# Fitting a minibinder to the strand edge of a cyanobacterial monooxygenase

An exposed β-strand edge poses a double chemical problem: its backbone offers hydrogen bonds in a fixed geometry, while the side chains around it need partners of matching shape and polarity. The target here, an antibiotic biosynthesis monooxygenase from Cyanophyceae, presents such an edge among a mix of nonpolar and charged residues.

Target sequence: MSDSLLTIIARIKAQPGLEARMRQDLLSLLAPTRAESGCITFDLLQDTNDPTVFVLYENWKDQVTLDAHFQQPYVKQVLQAYEETLAEPIAILSLRKIESSRRSQTRE

Starting binder, 67 residues: SDDDREYSVERDGVRTTFRRGRIRAIRLRVEGQEILFLFASIPESDYEAAVAEARRVAREFLAALAR

This is the structural model for those sequences.
């Protein structure tokens, strides 16, 4: 409709040597996040050249559902754990998908 | 409680969210893109350094996406 999906690209950099701990923390988000009714995509990726850098690629139905995600206790727990593992602040880019009117519903 | 309440201020195009005297988030625009930064735990007294770091990370992030 007029509100395209909300796409999130989050860059998360672990302190050198804490990549495995960060990976486990981020993996713990996958199942519960994917179970949220507003979550369409929630994928964890790692930079092929820098193992300390992870990326979350996300699609949400709208801003309201993304805001609800940030209020989940399990999300807040992982954010608190970042005090031990994070090298830089998490950078989050929010984007709107641009679609033609003929293909807005079809994605196979 | 009230001491758990987050609050935000906007100054010179930078929106900063605080909780219990610590910076939790900074939202700013770099190269036409609004980027939200979530900080682990940064004292309010480090505000200028936190904004500077957020700008540096934003530029690196956007440059990486453009490659």
């Amino acid at each position: 409709m007029s509100d395209s999906l909300l796409t999130i690209i989050a860059r998360i950099k672990a302190q050198p040597g804490l990549e495995a701990r960060m990976r486990q923390d981020l993996l713990s988000l996958l199942a519960p996040t994917r179970a949220e009714s507003g979550c369409i995509t929630f994928d964890l990726l790692q930079d092929t050249n820098d193992p300390t850098v992870f990326v979350l690629y996300e699609n949400w139905k709208d801003q309201v559902t993304l805001d609800a995600h940030f209020q989940q206790p399990y999300v807040k727990q992982v954010l608190q754990a970042y005090e031990e593992t994070l090298a830089e602040p998490i950078a989050i880019l929010s984007l709107r998908k641009i679609e033609s009117s003929r293909r807005s519903q079809t994605r196979e | 409680s009230d001491d758990d309440r987050e609050y935000s201020v906007e100054r010179d195009g930078v929106r900063t969210t605080f909780r219990r005297g610590r910076i939790r988030a900074i939202r700013l625009r770099v190269e036409g893109q609004e980027i939200l930064f979530l900080f682990a735990s940064i004292p309010e007294s480090d505000y200028e350094a936190a904004v500077a770091e957020a700008r540096r990370v934003a530029r690196e992030f956007l440059a990486a996406l453009a490659r």

All structures and effects below are computed rather than measured, and each outcome reflects how a prediction model rates the interface. Each step edits the parent, the best design so far.

## The pairing strand

What does L38I do in the binder's fourth strand, where Leu38 forms a backbone hydrogen bond with target Ile90 and rests against Ile92?

Predicted affinity rises, and the edit is carried forward. Ile38 keeps both interactions and also reaches target Phe70. The branched side chain may fit this nonpolar patch better, although the Phe70 contact comes and goes in later models.

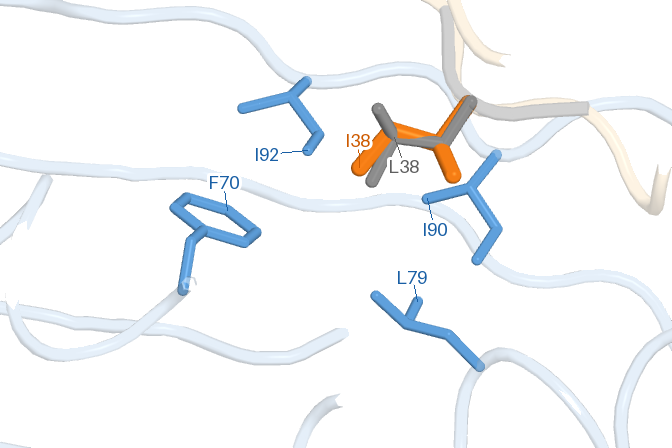
L38I, with the old side chain in gray, the new one in orange, and target Phe70, Leu79, Ile90 and Ile92 in blue. These views use one predicted model apiece and draw its polar contacts as dashes; the text goes by what most predictions agree on, which may be fewer bonds.

Binder Leu36 meets target Ile92 through both a backbone hydrogen bond and side-chain contact. How does L36Y fare?

The edit is computed to be unfavorable, so leucine stays. Tyr36 retains both interactions, and the contacts alone do not explain the loss.

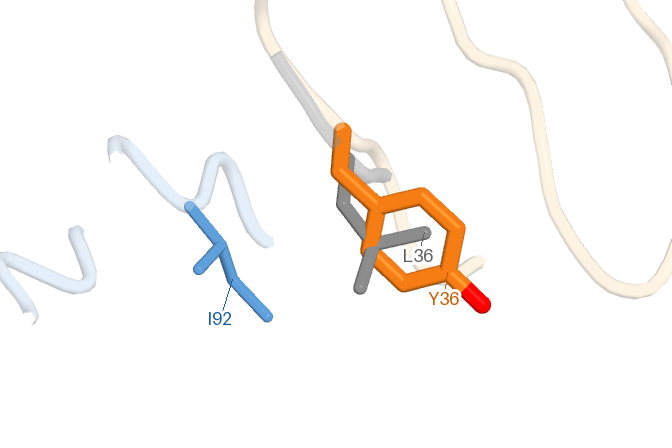
L36Y beside target Ile92.

What about L36V, which shortens the same leucine lying against target Ile92?

The predicted effect is negative. Val36 holds the backbone hydrogen bond but loses the side-chain contact, probably because it lacks leucine's reach.

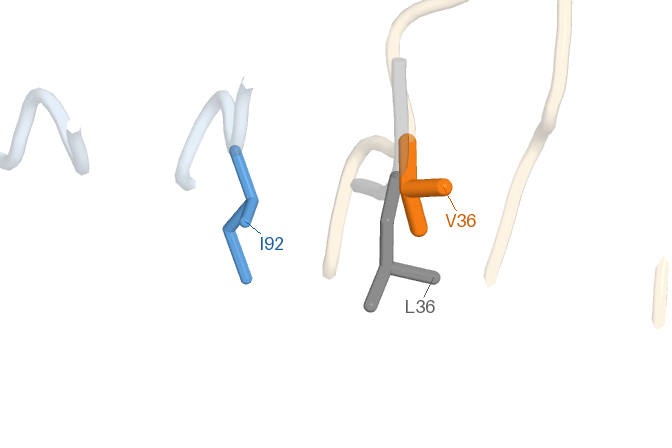
L36V with target Ile92.

## The helix face

In the binder's first helix, Val57 touches target Glu88. What follows from V57Y?

Predicted affinity falls sharply. The complex cannot be modelled with confidence, so no new contacts can be described. One possibility is that the site has no room for a much larger side chain.

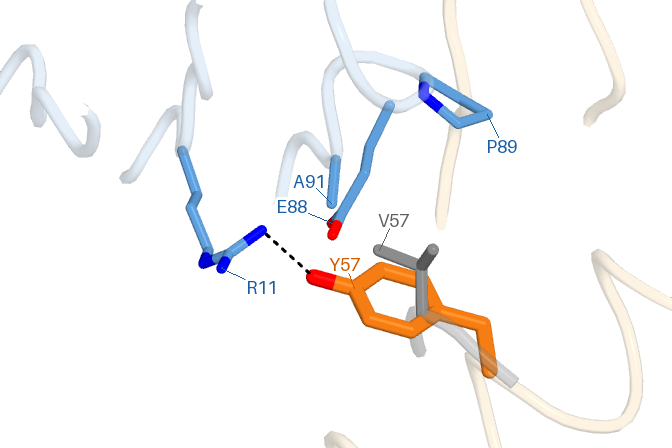
V57Y with target Arg11, Glu88, Pro89 and Ala91.

Farther along that helix, Phe61 covers target Ile9, Arg11, Ala91 and Leu93. What is the effect of F61V?

It is computed to be unfavorable. Val61 only grazes Arg11, Ala91 and Leu93. Binder Ile35 gains contact with target Leu93, while binder Ala40 leaves target Tyr82. Valine seems too small to cover this broad patch.

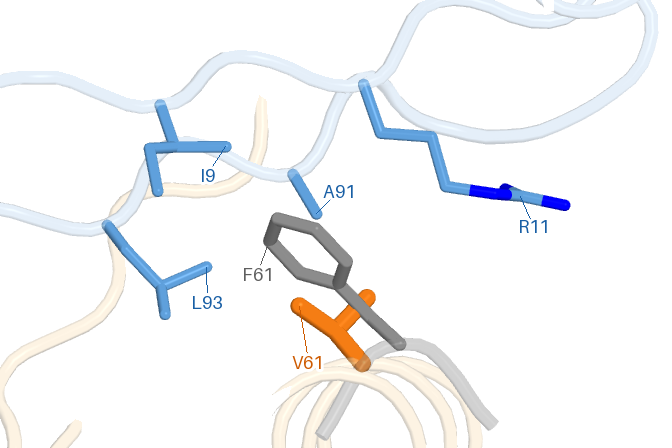
F61V facing target Ile9, Arg11, Ala91 and Leu93.

How does E53Q affect the helix, where binder Glu53 lies against target Pro89?

The predicted effect is positive, and the parent becomes L38I+E53Q. Gln53 keeps the Pro89 contact. Glutamine is similar in size but neutral, so it may ease repulsion from nearby target Glu88.

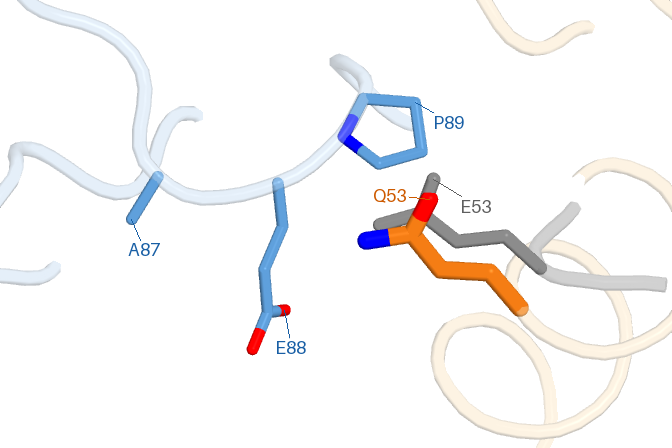
E53Q near target Ala87, Glu88 and Pro89.

What happens when F61Y adds a hydroxyl to the binder ring covering target Ile9, Arg11, Ala91 and Leu93?

The edit is computed to be strongly unfavorable. Tyr61 keeps those neighbors and even forms a hydrogen bond to the backbone of Ile9. Taking the hydroxyl out of water may cost more than that bond returns.

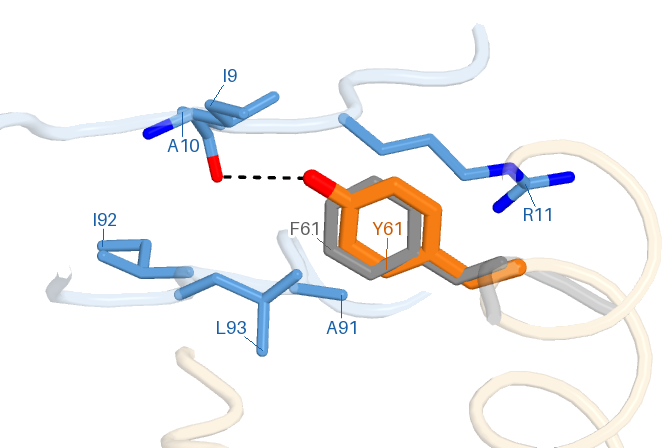
F61Y among target Ile9, Ala10, Arg11, Ala91, Ile92 and Leu93.

## Along the target's loop and edge strand

Binder Ile38 pairs with the backbone of target Ile90 and touches Ile92. What does I38Q change?

Predicted affinity falls steeply. Gln38 makes the same contacts, which suggests a chemical mismatch: a polar amide now sits among nonpolar side chains that cannot hydrogen-bond to it.

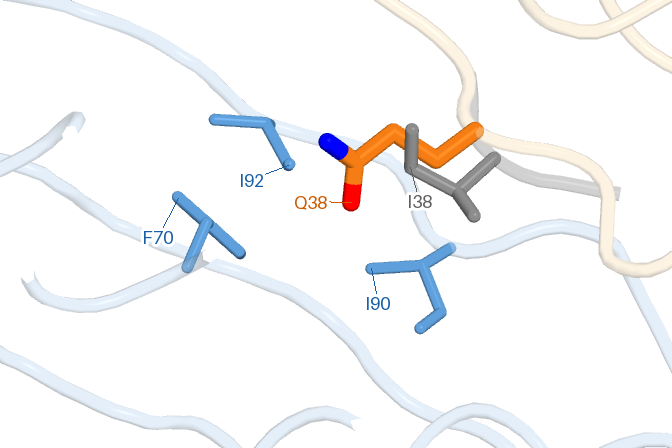
I38Q with target Phe70, Ile90 and Ile92.

What comes of V57K, placing lysine where binder Val57 meets target Glu88?

The predicted effect is strongly negative. Lys57 stays against Glu88 and forms a salt bridge with it, and binder Glu60 no longer lies near that like charge. However, binder Ile35 loses target Ala91, and binder Phe61 loses target Ile9. The long side chain probably disturbs the surrounding fit, consistent with the result for tyrosine here.

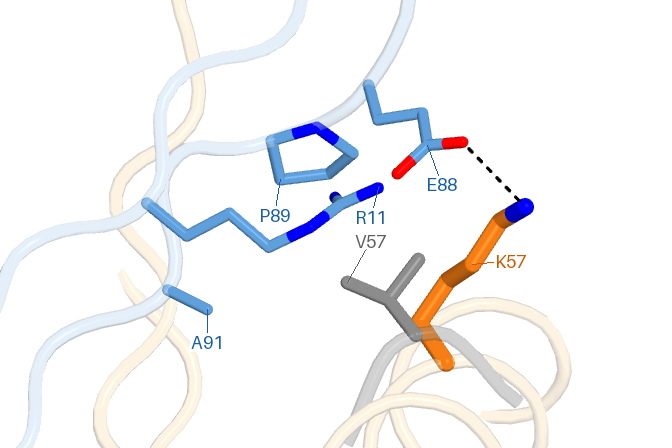
V57K near target Arg11, Glu88, Pro89 and Ala91.

On the binder's pairing strand, Phe39 leans on target Pro89. How does F39A turn out?

It is computed to be highly unfavorable, and no reliable arrangement of the complex emerges. Aromatic rings often stack well on proline, and alanine's methyl group is unlikely to replace that surface.

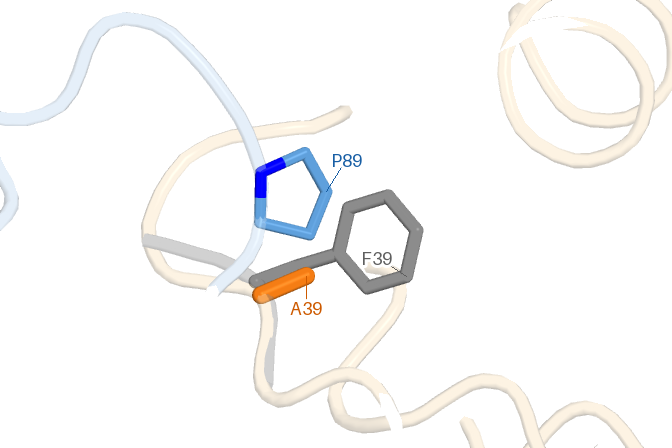
F39A beside target Pro89.

And F39L, which puts leucine in place of that ring against target Pro89?

Predicted affinity again falls a long way, with the binder's placement uncertain. Together with the alanine result, this suggests that the ring's size or flat face matters, whether for meeting Pro89 or for supporting the binder's own fold.

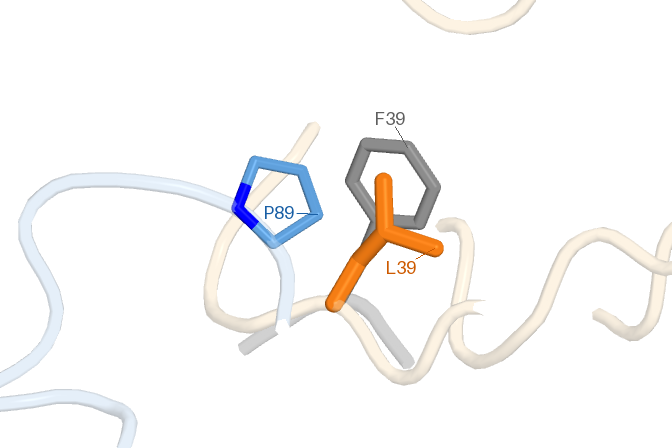
F39L beside target Pro89.

Binder Phe37, on the same strand, contacts target Pro89 and Ala91. What does F37G do?

The predicted effect is large and negative. Gly37 merely brushes target Ile90, and binder Val57 loses target Glu88. Removing the side chain probably leaves a gap, and glycine's flexibility may also loosen the strand.

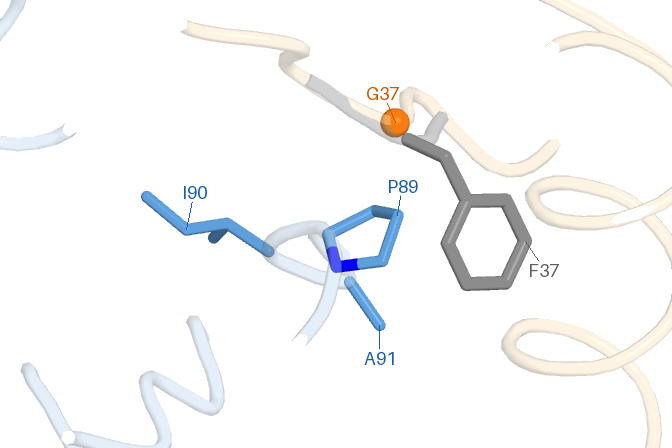
F37G with target Pro89, Ile90 and Ala91.

What happens when I35V trims a carbon from binder Ile35, a strand residue touching target Ala91?

Predicted affinity falls sharply. Val35 still meets Ala91, and binder Leu62 gains contact with target Leu93. These contacts offer no clear reason for so large a loss.

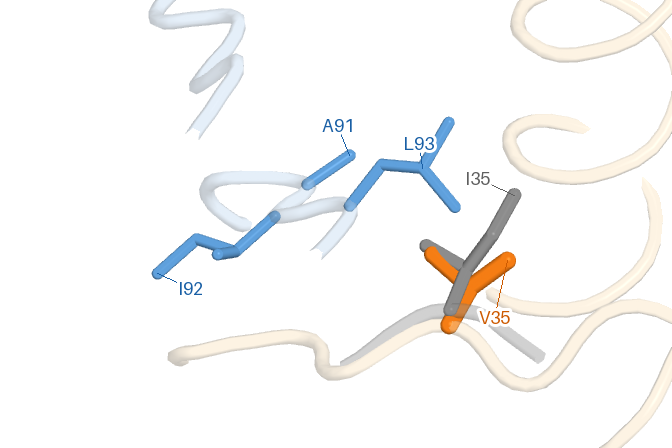
I35V alongside target Ala91, Ile92 and Leu93.

## The two faces of the shared sheet

How does F61W compare with the parent, whose Phe61 spans target Ile9, Arg11, Ala91 and Leu93?

It is computed to be unfavorable. Trp61 touches the same residues, and binder Ile38 reaches target Phe70. Since smaller, larger and more polar replacements all lose ground, phenylalanine appears well matched to this patch.

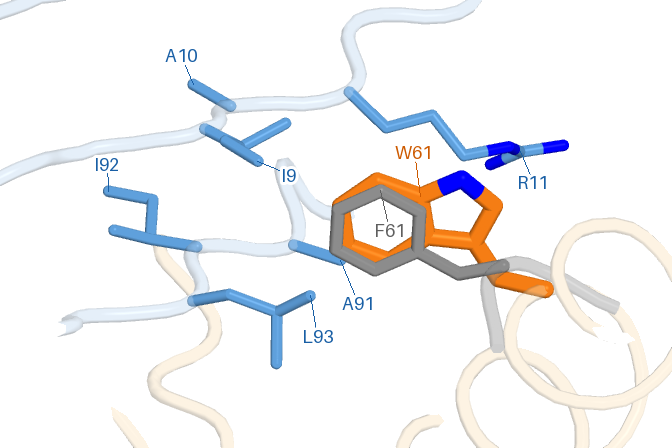
F61W among target Ile9, Ala10, Arg11, Ala91, Ile92 and Leu93.

Binder Leu36 hydrogen-bonds to target Ile92 and rests against it. What follows from switching to its isomer with L36I?

The predicted effect is strongly negative. The backbone bond survives, but the side-chain contact disappears, as does the contact between binder Val57 and target Glu88. Like valine, isoleucine branches next to the backbone, which may put its bulk out of reach of Ile92.

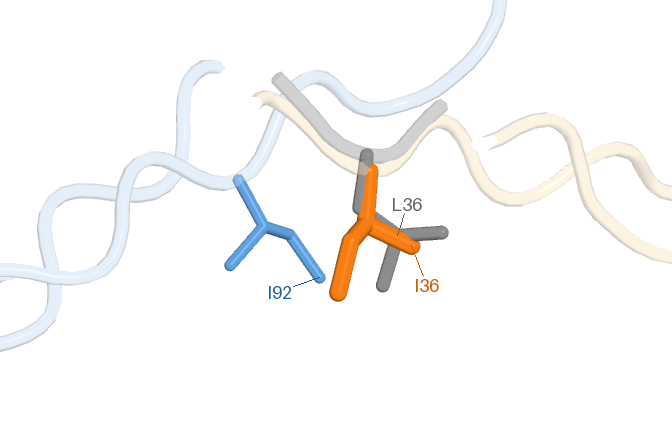
L36I with target Ile92.

What if L36W replaces that leucine against target Ile92 with an indole ring?

Predicted affinity falls steeply. Trp36 keeps both interactions with Ile92, while binder Ile38 gains target Leu79 and binder Ile35 loses target Ala91. The strand may shift to accommodate the ring. As with tyrosine, simply touching Ile92 is not enough.

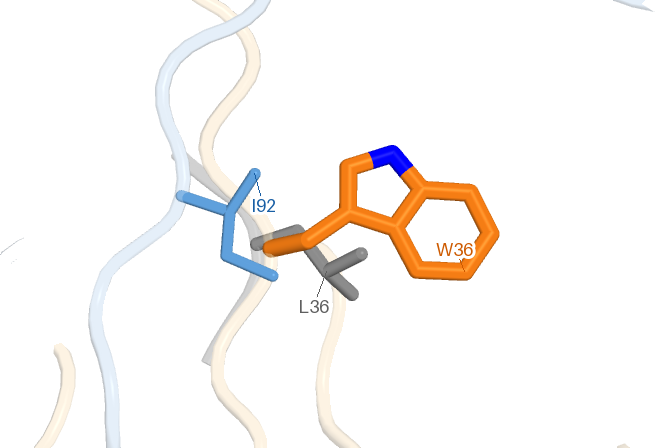
L36W next to target Ile92.

How does I38W fare, where binder Ile38 bonds to the backbone of target Ile90 and contacts Ile92?

The edit is computed to be unfavorable. Trp38 retains the backbone bond and lies against target Leu79, Tyr82 and Ile90, but gives up Ile92. Reaching the target's helical residues apparently does not make up for isoleucine's compact fit.

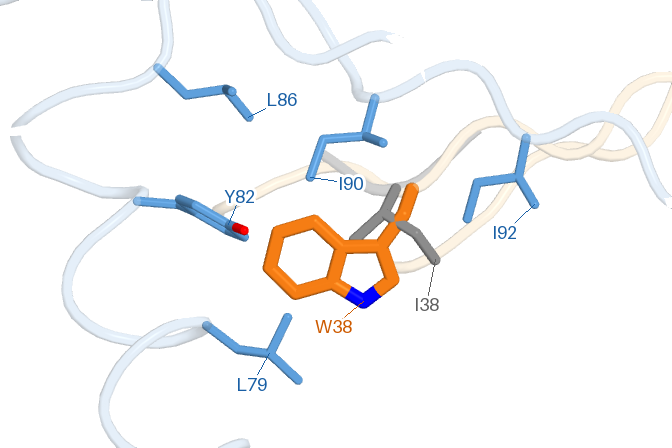
I38W with target Leu79, Tyr82, Leu86, Ile90 and Ile92.

With E53Q now in the parent, what does L36V do to the leucine that pairs with and touches target Ile92?

This time the predicted effect is strongly negative. Val36 again keeps only the backbone hydrogen bond, supporting the inference that this position needs leucine's reach in either background.

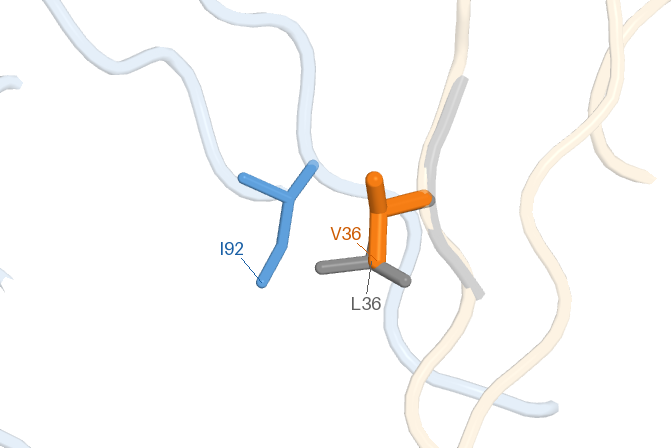
L36V shown with target Ile92.

What is the effect of F37L, exchanging the binder ring against target Pro89 and Ala91 for leucine?

Predicted affinity rises, and the edit is kept. Leu37 holds Ala91 and releases Pro89, which binder Val57 now touches. Binder Phe61 gains target Ile92, and binder Ile35 trades target Ala91 for Leu93. Leucine may let its neighbors settle more closely while still filling space that glycine leaves empty.

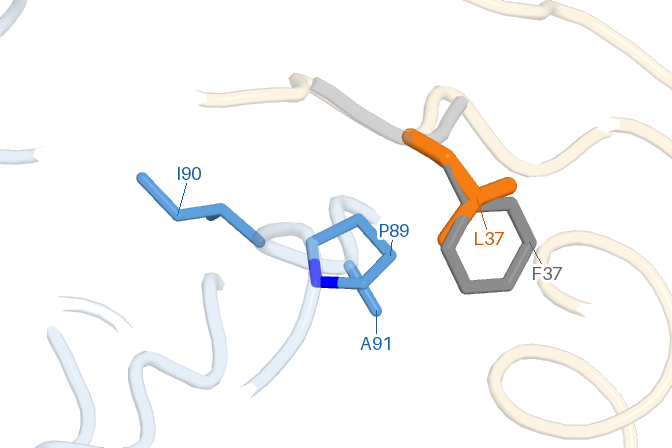
F37L with target Pro89, Ile90 and Ala91.

## The whole interface

Which design comes out best?

It is L38I+E53Q+F37L, whose predicted affinity is far above that of the starting binder.

Final sequence: SDDDREYSVERDGVRTTFRRGRIRAIRLRVEGQEILLIFASIPESDYEAAVAQARRVAREFLAALAR

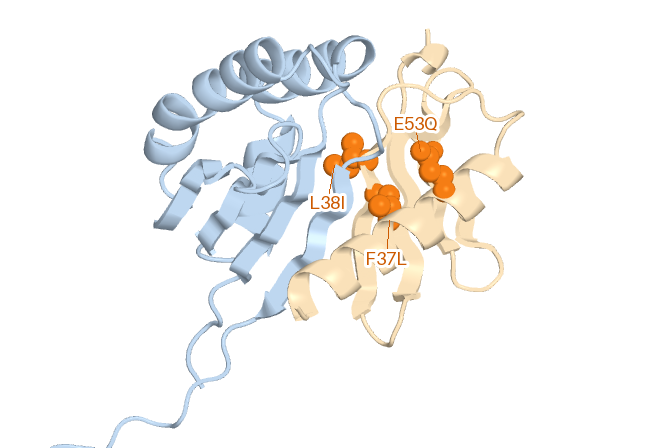
The final complex, with the target in pale blue, the binder in pale orange, and side chains that differ from the start as orange spheres.

What does this target want from a binder?

The predictions favor a strand that pairs with target Ile92 and Ile90 through the backbone at binder positions 36 and 38. Side-chain shape matters along this strand: among the residues tried, isoleucine is preferred at 35 and 38, leucine at 36 and 37, and phenylalanine at 39, against target Pro89.

On the binder's helix, they favor Phe61 over the patch around target Ile9 and Leu93, compact Val57 beside target Glu88, and neutral glutamine over glutamate at 53.

They disfavor aromatic or β-branched residues at binder position 36, a polar or very bulky one at 38, long or bulky ones at 57, glycine at 37, and smaller side chains at 35, 39 or 61. Neither an added salt bridge at 57 nor an added hydrogen bond at 61 raises predicted affinity, which suggests that a close nonpolar fit around the paired strands comes first.